# A helical minibinder for a retrotransposon gag domain

The site posed a problem of mixed chemistry: helices exposing leucine, isoleucine and valine side chains, interspersed with threonines, amides and charged groups. Covering such a surface buries nonpolar area, but it can also take water away from polar atoms that then need other partners. The target was a retrotransposon gag domain-containing protein, possibly a single domain of it, and the binder had 68 residues.

Target sequence: MEHAPKMDWTTDNPAESFKLFSQRIELYFKAKKVPTAEQTTHILLQVGEEGLRRYNSWTLTDDDEQTPAAILKRFREQLEPSENFRVARLKLMAFRQGPSESLDNFVNKCKLQAIKCDFSTEETNERIIELIIANTTDADYQKNLLSQKQVA

Starting binder: RRSKRSQKKYLEAYIKKVEDAVESGDVDEEDFKDLKDLYEKWEDADDDDEEAKKYFKKVLRLYFKLLN

The two are predicted to dock like this:
């Protein structure tokens, strides 16, 4: 690792490219024993003109937002914001009303999870409606006829 | 399939909540009438009809609009 890695913004998948760049530049810092105080400068030089343009568009107010790790994290989040939402959305889709769970508690649980999903109010309501439909299908009928453990 | 029985429990609970909100003045009677009209259309549709699913969604959408 004789030369600092450079970020390639021209690929079809800049999010994956940055993930690799981030790994390589951290390895470079370790191998060359680059002091933490100098690492931010190295990152900003190696992300190139496009990376610096993005960096300059950010509003950074706290010192803990300007560490080398925080800057790498901010680039990663800018390039992959949908991954966190995708995981949160998958979790919401798996929610089912519990046998003892009231309708109000189920709906509130879904609303709290939907906050993490970056859904509009309308999208949140549509997702909850689809979950209610799923909970009121044939399985619910069979449980109601054969089980005495549900709260009316 | 008995989805309408389960759905009826949900809709009747929501209709009661909107009725209470009308009595408290938080929801006007015209909106409550619209909700009840949609419920009746849902009730009249066959269990396995896409129209039943359509009106079930419309009742819930109006409920969420009226009570958040």
């Amino acid at each position: 690792m004789e030369h600092a890695p450079k970020m390639d913004w021209t690929t079809d998948n800049p999010a994956e490219s940055f993930k690799l760049f981030s790994q390589r530049i951290e390895l470079y810092f370790k191998a060359k024993k680059v002091p933490t105080a100098e690492q931010t400068t190295h990152i900003l030089l190696q992300v190139g003109e496009e990376g610096l343009r993005r960096y300059n568009s950010w509003t950074l107010t706290d010192d803990d937002e300007q560490t080398p790790a925080a800057i790498l994290k901010r680039f990663r989040e800018q390039l992959e914001p949908s991954e966190n939402f995708r995981v949160a959305r998958l979790k919401l889709m798996a929610f089912r009303q519990g046998p003892s769970e009231s309708l109000d508690n189920f709906v509130n649980k879904c609303k709290l999870q939907a906050i993490k999903c970056d859904f509009s109010t309308e999208e949140t309501n549509e997702r909850i409606i689809e979950l209610i439909i799923a909970n009121t299908t044939d399985a619910d009928y069979q449980k109601n006829l054969l089980s005495q453990k549900q709260v009316a | 399939r008995r989805s309408k029985r389960s759905q009826k429990k949900y809709l009747e609970a929501y209709i009661k909540k909107v009725e209470d909100a009308v009595e408290s003045g938080d929801v006007d009677e015209e909106d409550f009438k619209d909700l009840k009209d949609l419920y009746e259309k849902w009730e009249d549709a066959d269990d396995d009809d896409e129209e039943a699913k359509k009106y079930f969604k419309k009742v819930l959408r109006l409920y969420f609009k009226l009570l958040n």

Every structure here was computed, and each verdict on binding came from a predicted rating of the interface, with nothing measured. A script chose the mutations, always applying them to the best design so far. Residues numbered up to 68 below are the binder's, and all higher numbers are the target's.

In the starting model, binder helix 1 ran past target L103, D104, T136 and T137. Helix 3 lay along the target helix carrying N125, E126, I129, E130, I132 and I133.

## Helices 1 and 3 across the site

Round 1 combined R2L with R61I, and predicted binding was weaker. R2, in helix 1, had held no steady contact, whereas R61, in helix 3, had formed a salt bridge with target E126. Isoleucine cannot make that charge pair, a plausible cost, though the variant could not be placed reliably enough to separate the mutations.

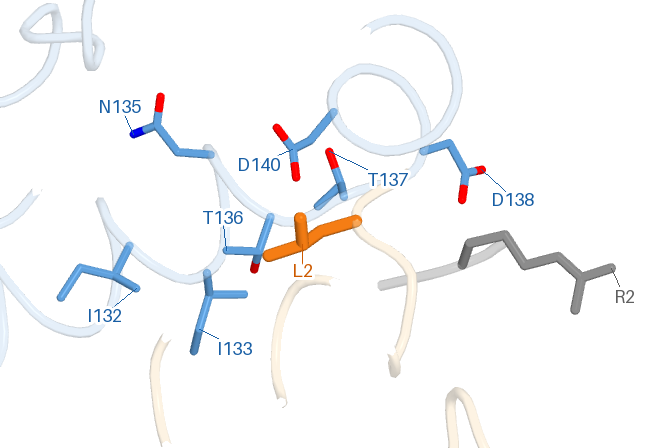
R2L laid onto the earlier pose near target T136, T137 and D140, with the old side chain gray, the new one orange and target residues blue. Here and below, any dashes link polar atoms that lie close in one sampled model; only those that persist from model to model count as bonds in the text.

L60W and F64Q, in round 2, also weakened predicted binding. These helix 3 residues had covered a nonpolar strip, L60 against target I129 and I132, and F64 against N125 and I129. The new pose was uncertain. Tryptophan may have crowded the strip, or glutamine may have covered it poorly.

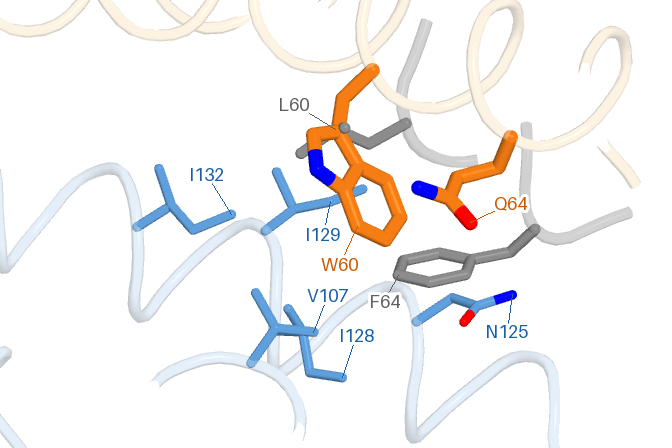
L60W and F64Q beside target V107, N125, I129 and I132.

Round 3 brought S6N, F64H and N68S, with weaker predicted binding. S6 had touched target T136 and hydrogen-bonded to D140, while the terminal N68 had only grazed K111. Histidine kept a ring at 64 but made it polar, perhaps a poor match for I129. Without a dependable pose, no single mutation could be blamed.

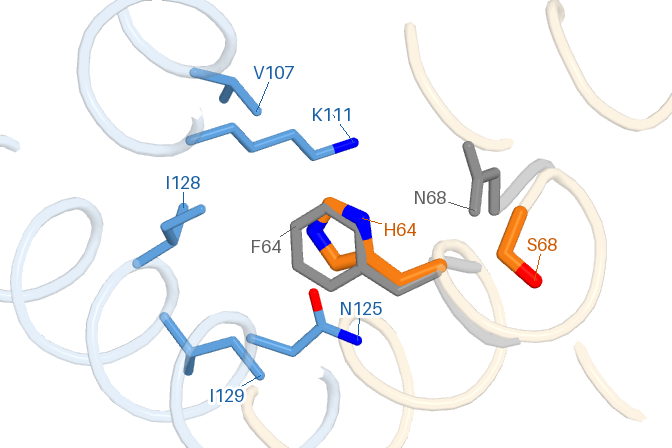
F64H and N68S laid onto the earlier pose near target K111, N125 and I129.

With Y10F and R61W in round 4, predicted binding fell and the placement was unresolved. Y10, in helix 1, had rested against target L103, I132 and T136 and hydrogen-bonded to Q97. Phenylalanine removed its hydroxyl, while tryptophan removed the charge that paired with E126. Either change could have contributed.

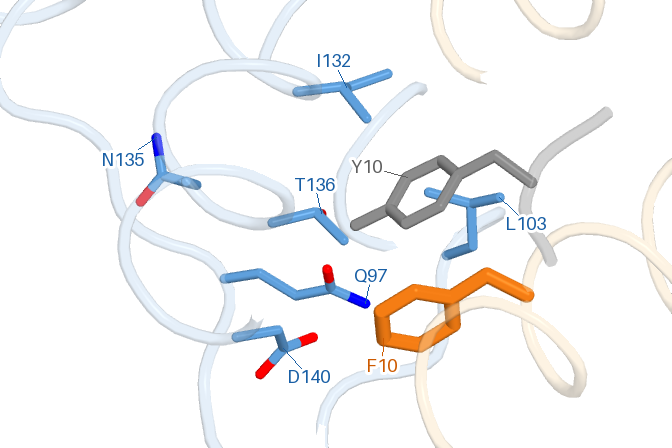
Y10F among target Q97, L103, I132 and T136.

Round 5 paired Y10R with K17R and was predicted to bind more weakly. Arginine could in principle have preserved the salt bridge from K17 to target D104. At position 10, however, it put a charge where a ring had met L103 and I132. That seemed the likelier problem, although no trustworthy pose confirmed it.

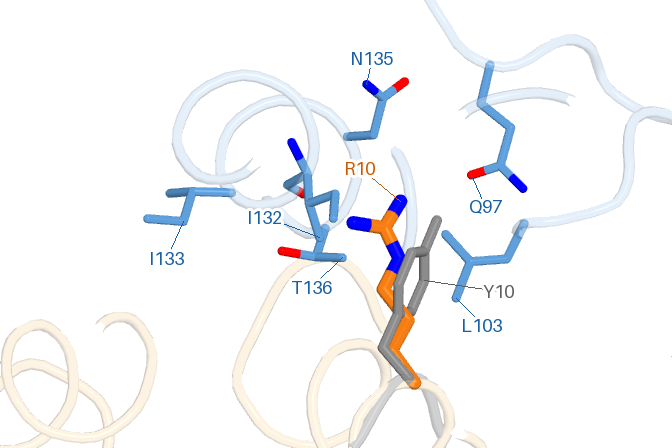
Y10R laid onto the earlier pose near target Q97, L103 and I132.

Predicted binding dropped for R2F, S6H and K17Q in round 6. Phenylalanine replaced a residue with no steady partner, histidine added bulk beside target T136 and D140, and glutamine removed the charge facing D104. The model did not settle on an arrangement, so crowding and the lost salt bridge both remained possible causes.

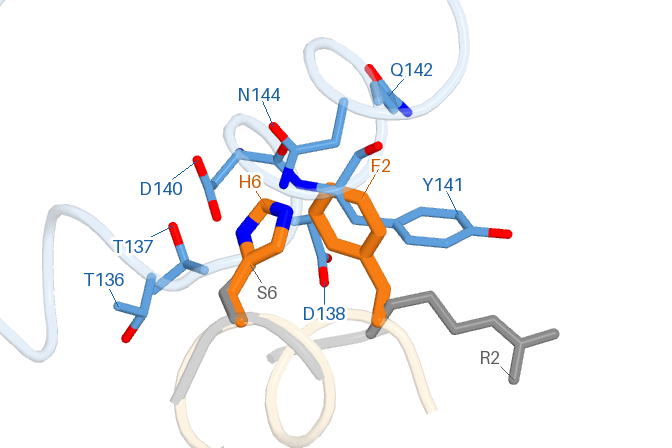
R2F and S6H laid onto the earlier pose near target T136, T137 and D140.

In round 7, F56L and F64Q gave weaker predicted binding. F56 had covered target I132 and I133, and F64 had met N125 and I129 two helical turns along. Losing both rings probably left less nonpolar surface against the isoleucines, though the new contacts could not be established. The starting design remained the best so far.

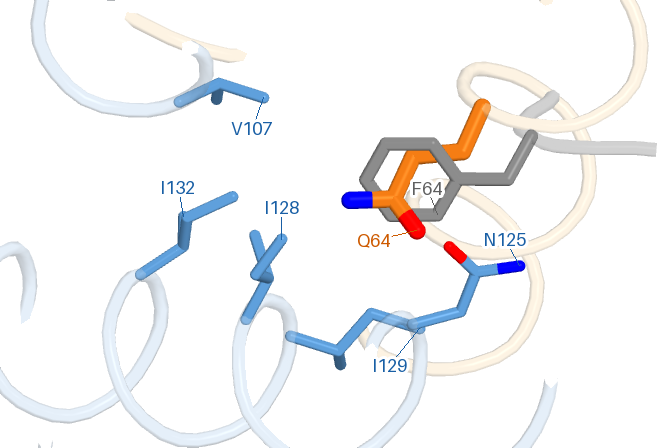
F64Q facing target V107, N125, I128 and I129.

## Around target T136, I133 and D104

Round 8 introduced S6A and K53L, and predicted binding became stronger. A6 gave up the hydrogen bond to target D140 but stayed against T136 and reached L146. L53 touched I133 as the lysine had, now with a wholly nonpolar side chain.

The pose shifted, bringing binder K9 against L146 and into hydrogen bonds with the backbone of L146 and Q148. Binder Q7 lost its hydrogen bond to T136, and K57 lost contact with I129. Better matching of nonpolar surfaces may explain the gain, but neither mutation was tested alone. Both were carried forward.

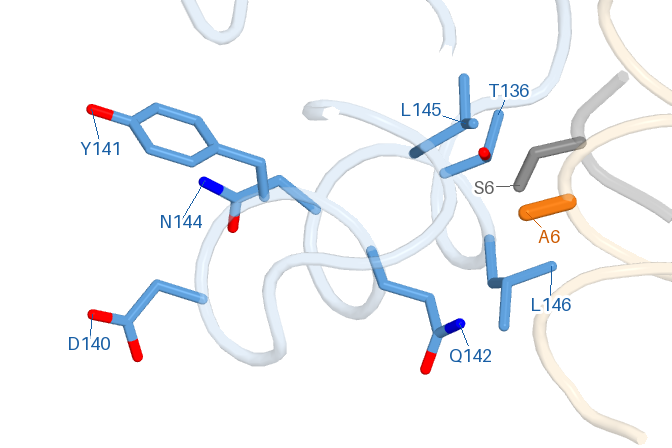
S6A near target T136, D140 and L146.

S3T, R5W and L53W made predicted binding much weaker in round 9. S3 had only brushed target T136, T137 and Q142, and R5 had skimmed L146, while L53 sat against I133. One of the bulky tryptophans may have disrupted the fit, but the pose was too uncertain to tell.

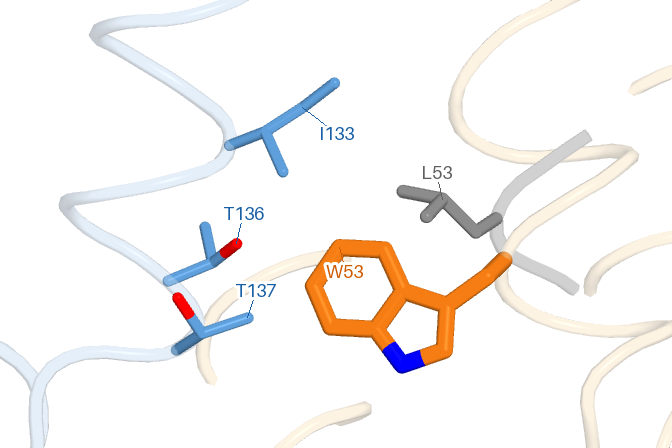
L53W beside target I133, T136 and T137.

Round 10, A6W with F56I, produced a large fall in predicted binding and no reliable placement. Alanine had fitted against target T136 and L146, where tryptophan would need far more room. Isoleucine also replaced the broad ring that had covered I132, I133 and T136, so the interface may have been crowded in one place and underfilled in another.

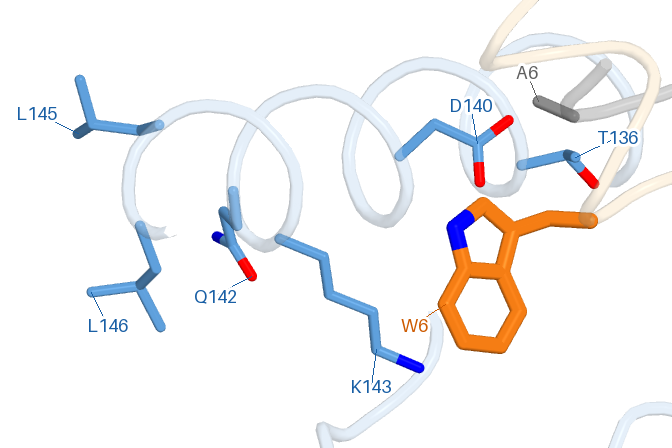
A6W near target T136, L145 and L146.

For K17L, K57E and F64L in round 11, predicted binding was far weaker. K17 had paired with target D104, and K57 with E130; leucine removed one positive charge and glutamate reversed the other, inviting repulsion. F64 had by now spanned V107, N125, I128 and I129, a wide patch for leucine to cover. No credible pose emerged to distinguish these liabilities.

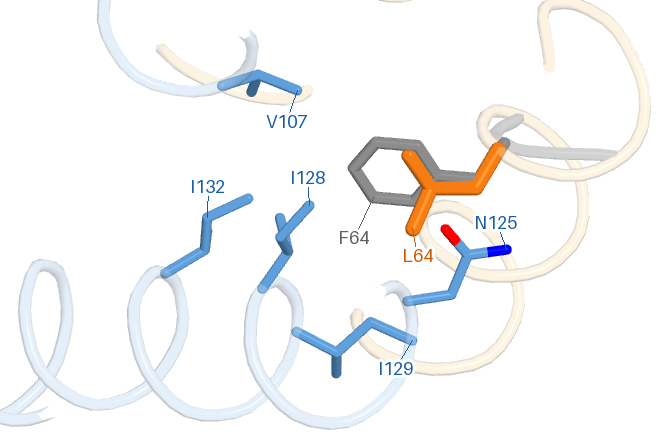
F64L facing target V107, N125, I128 and I129.

Round 12 tried R2L with K17W, and predicted binding declined sharply. R2 had made only glancing contact with target Q142 and L146, but K17 had paired with D104 and touched A152. The binder's position became uncertain. A large uncharged ring beside the aspartate was a plausible cause, though R2L could not be excluded.

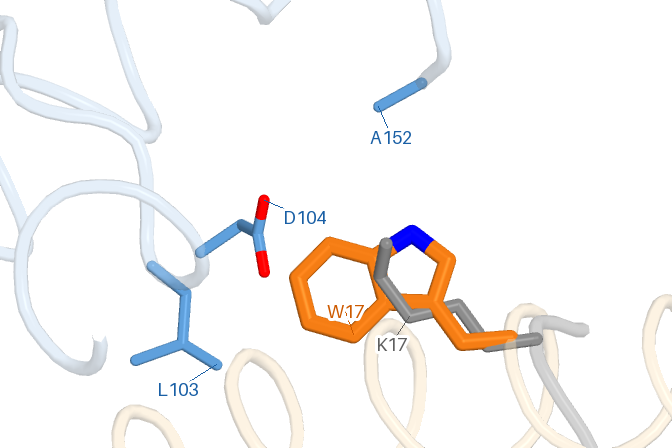
K17W near target L103, D104 and A152.

R2E, A13H and K57R strengthened predicted binding in round 13. A13, in helix 1, had touched target A152, whereas H13 lay against L103 and D104 and hydrogen-bonded to D104. Histidine offers both a flat face for a leucine and a donor for a carboxylate. R57 kept the E130 salt bridge and the I133 contact, and E2 remained peripheral.

Binder R61 gained contact with I129, while K9 lost its hydrogen bond to L146, Y10 left N135 and Y14 left L103. H13 offered the most visible explanation, but its contribution was not isolated. All three mutations were kept.

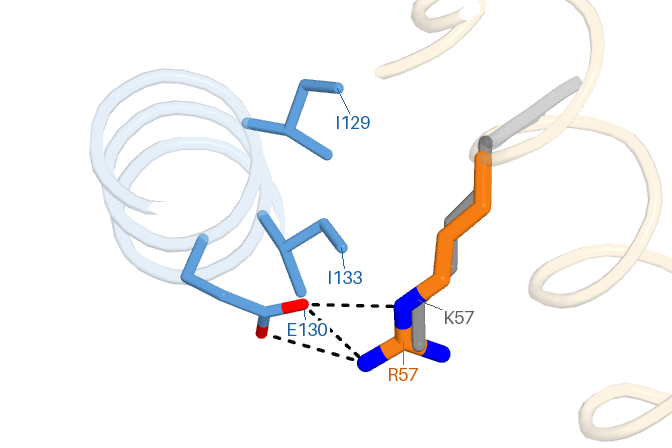
K57R beside target I129, E130 and I133.

## The surface around target I132

Round 14 combined L60T and R61Y, leaving predicted binding much weaker. L60 had covered target I129 and I132, and R61 had touched I129 while pairing with E126. Threonine is shorter and more polar than leucine, and tyrosine lacks arginine's charge. Both packing and charge pairing may have suffered, though the variant had no dependable pose.

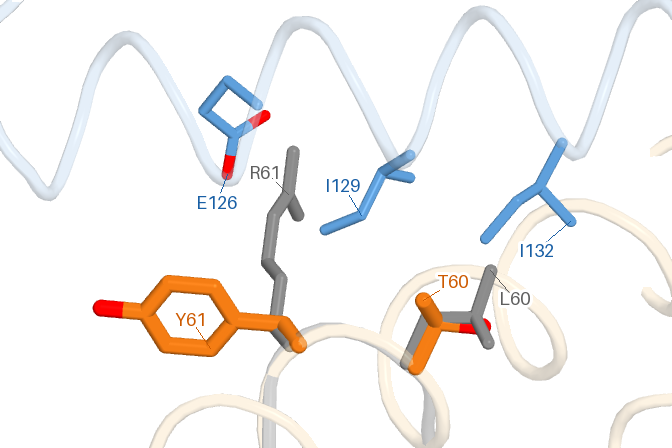
R61Y and L60T laid onto the earlier pose near target E126, I129 and I132.

Y10V, alone in round 15, yielded stronger predicted binding. Valine retained the contacts with target L103, I132 and L145, giving up T136 and the hydrogen bond to Q97. Binder K9 regained its bond to the L146 backbone, Y14 returned to L103 and R57 met I129, while F56 left T136 and R61 left I129.

A compact nonpolar side chain may have let helix 1 settle better. The Q97 bond was evidently dispensable in this design, which cautioned against attributing round 4 to the missing hydroxyl. V10 joined the best design so far.

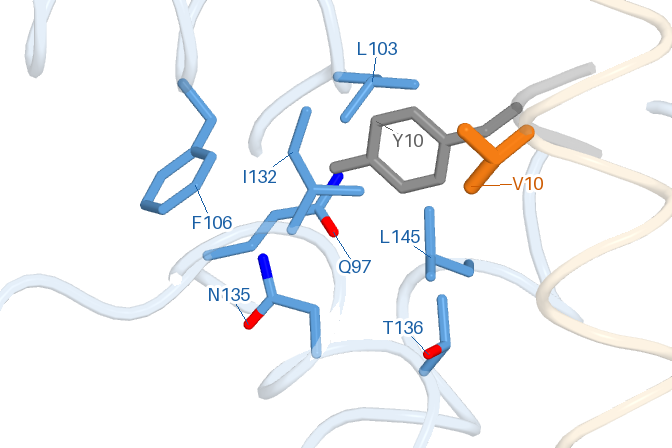
Y10V among target Q97, L103, I132 and L145.

## Around target L146 and the binder's periphery

Round 16 made R5E, and predicted binding was about the same. Arginine had just grazed target L146, and glutamate rested against it more fully. Neither formed a salt bridge with the target, which may explain why reversing the charge mattered so little. The mutation was not kept.

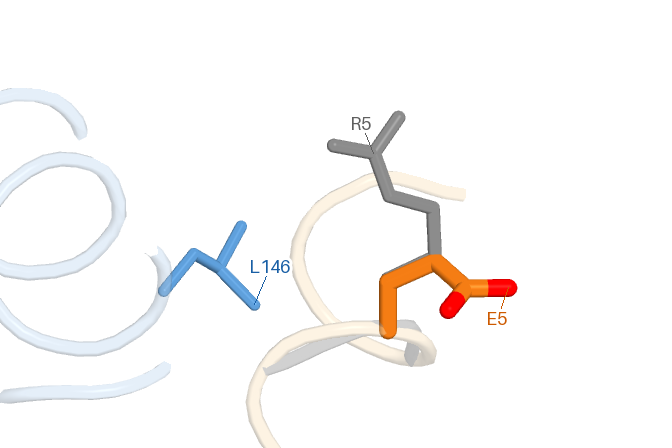
R5E beside target L146.

K9W and K17H left predicted binding essentially unchanged in round 17. K9 had lain against target L145 and L146 and hydrogen-bonded to the L146 backbone; tryptophan met L103 and Q150 instead. H17 only brushed D104, losing the salt bridge. The new packing may have offset the lost polar contacts, or those contacts may have mattered little. Neither mutation was retained.

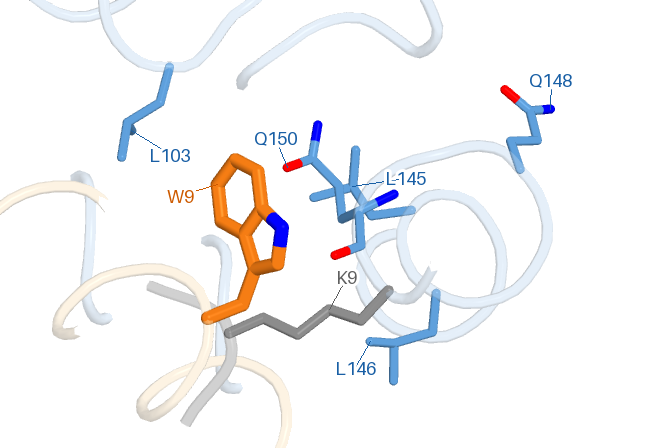
K9W near target L103, L145, L146 and Q150.

In round 18, F56H and F64I caused a steep drop in predicted binding, with no convincing pose. F56 had covered target I132 and I133, and F64 had covered V107, N125 and I129. A polar ring at one position and a smaller, branched side chain at the other probably matched this surface less well, echoing round 7.

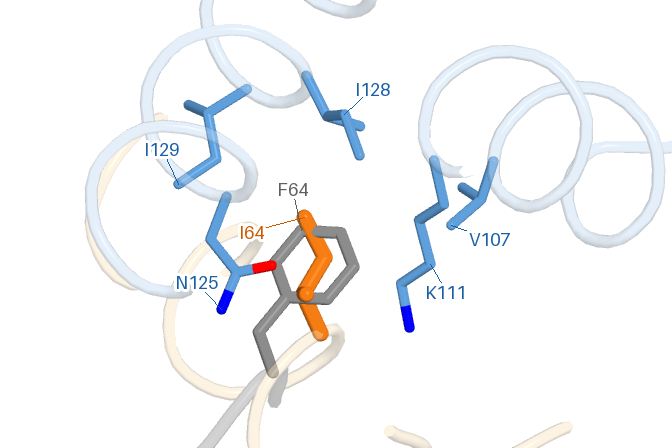
F64I facing target V107, N125, I128 and I129.

Round 19 paired R1S with E50R, and predicted binding was stronger. Neither the N-terminal residue nor position 50 in helix 3 touched the target steadily, before or after, and binder K9 lost its hydrogen bond to the L146 backbone. The contacts did not explain the gain. Both mutations were carried forward.

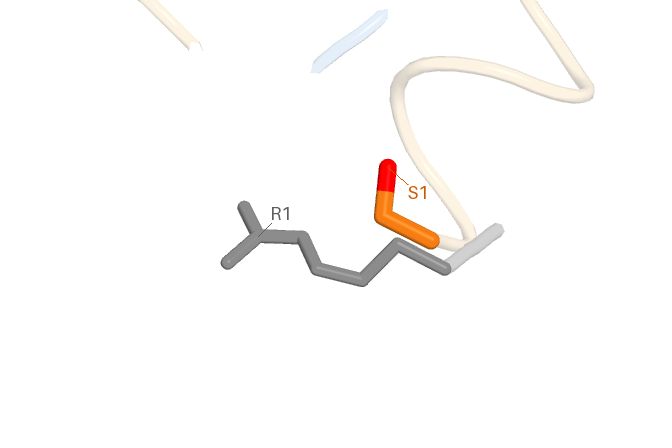
R1S, with no target residue close enough to be drawn.

## The interface as a whole

The best design overall came from round 19 and carried R1S, R2E, S6A, Y10V, A13H, E50R, K53L and K57R. Its interface was modelled with confidence, and its predicted binding was far stronger than that of the start.

Final binder: SESKRAQKKVLEHYIKKVEDAVESGDVDEEDFKDLKDLYEKWEDADDDDREALKYFRKVLRLYFKLLN

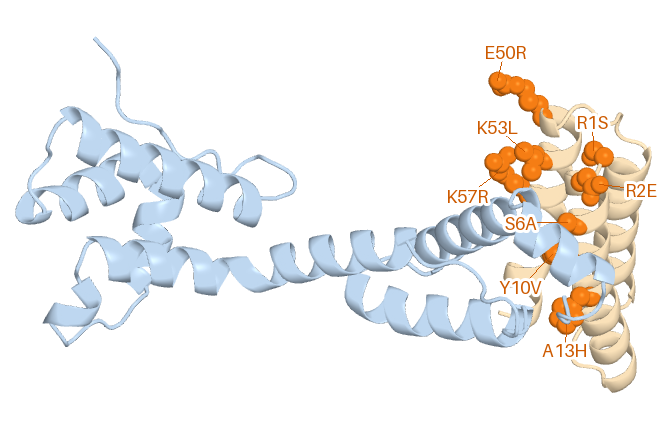
The whole final complex, with the target pale blue, the binder pale orange and side chains that differ from the start as orange spheres.

The predictions favored a nonpolar face on helix 3: L53 against target I133, F56 across I132 and I133, L60 across I129 and I132, and F64 over V107, N125, I128 and I129. Beside it, they favored positive side chains, with R57 pairing with E130 and R61 with E126. Every variant that replaced F56, L60, F64 or R61 had weaker predicted binding, although each also carried other mutations.

On helix 1, the predictions favored a small residue at 6 against target T136 and a compact nonpolar one at 10 against L103 and I132, the only gain traced to a single mutation. H13 suited the neighboring L103 and D104, with Y14 adding cover for L103. K17 supplied a salt bridge to D104, though histidine there was tolerated alongside W9, and position 5 accepted either charge.

The changes to avoid, as far as these combined mutations could show, were bulk at 6, 53 or 60, charge at 10, smaller or polar replacements at 56, 60 and 64, and loss of the positive charges facing target E126 and E130.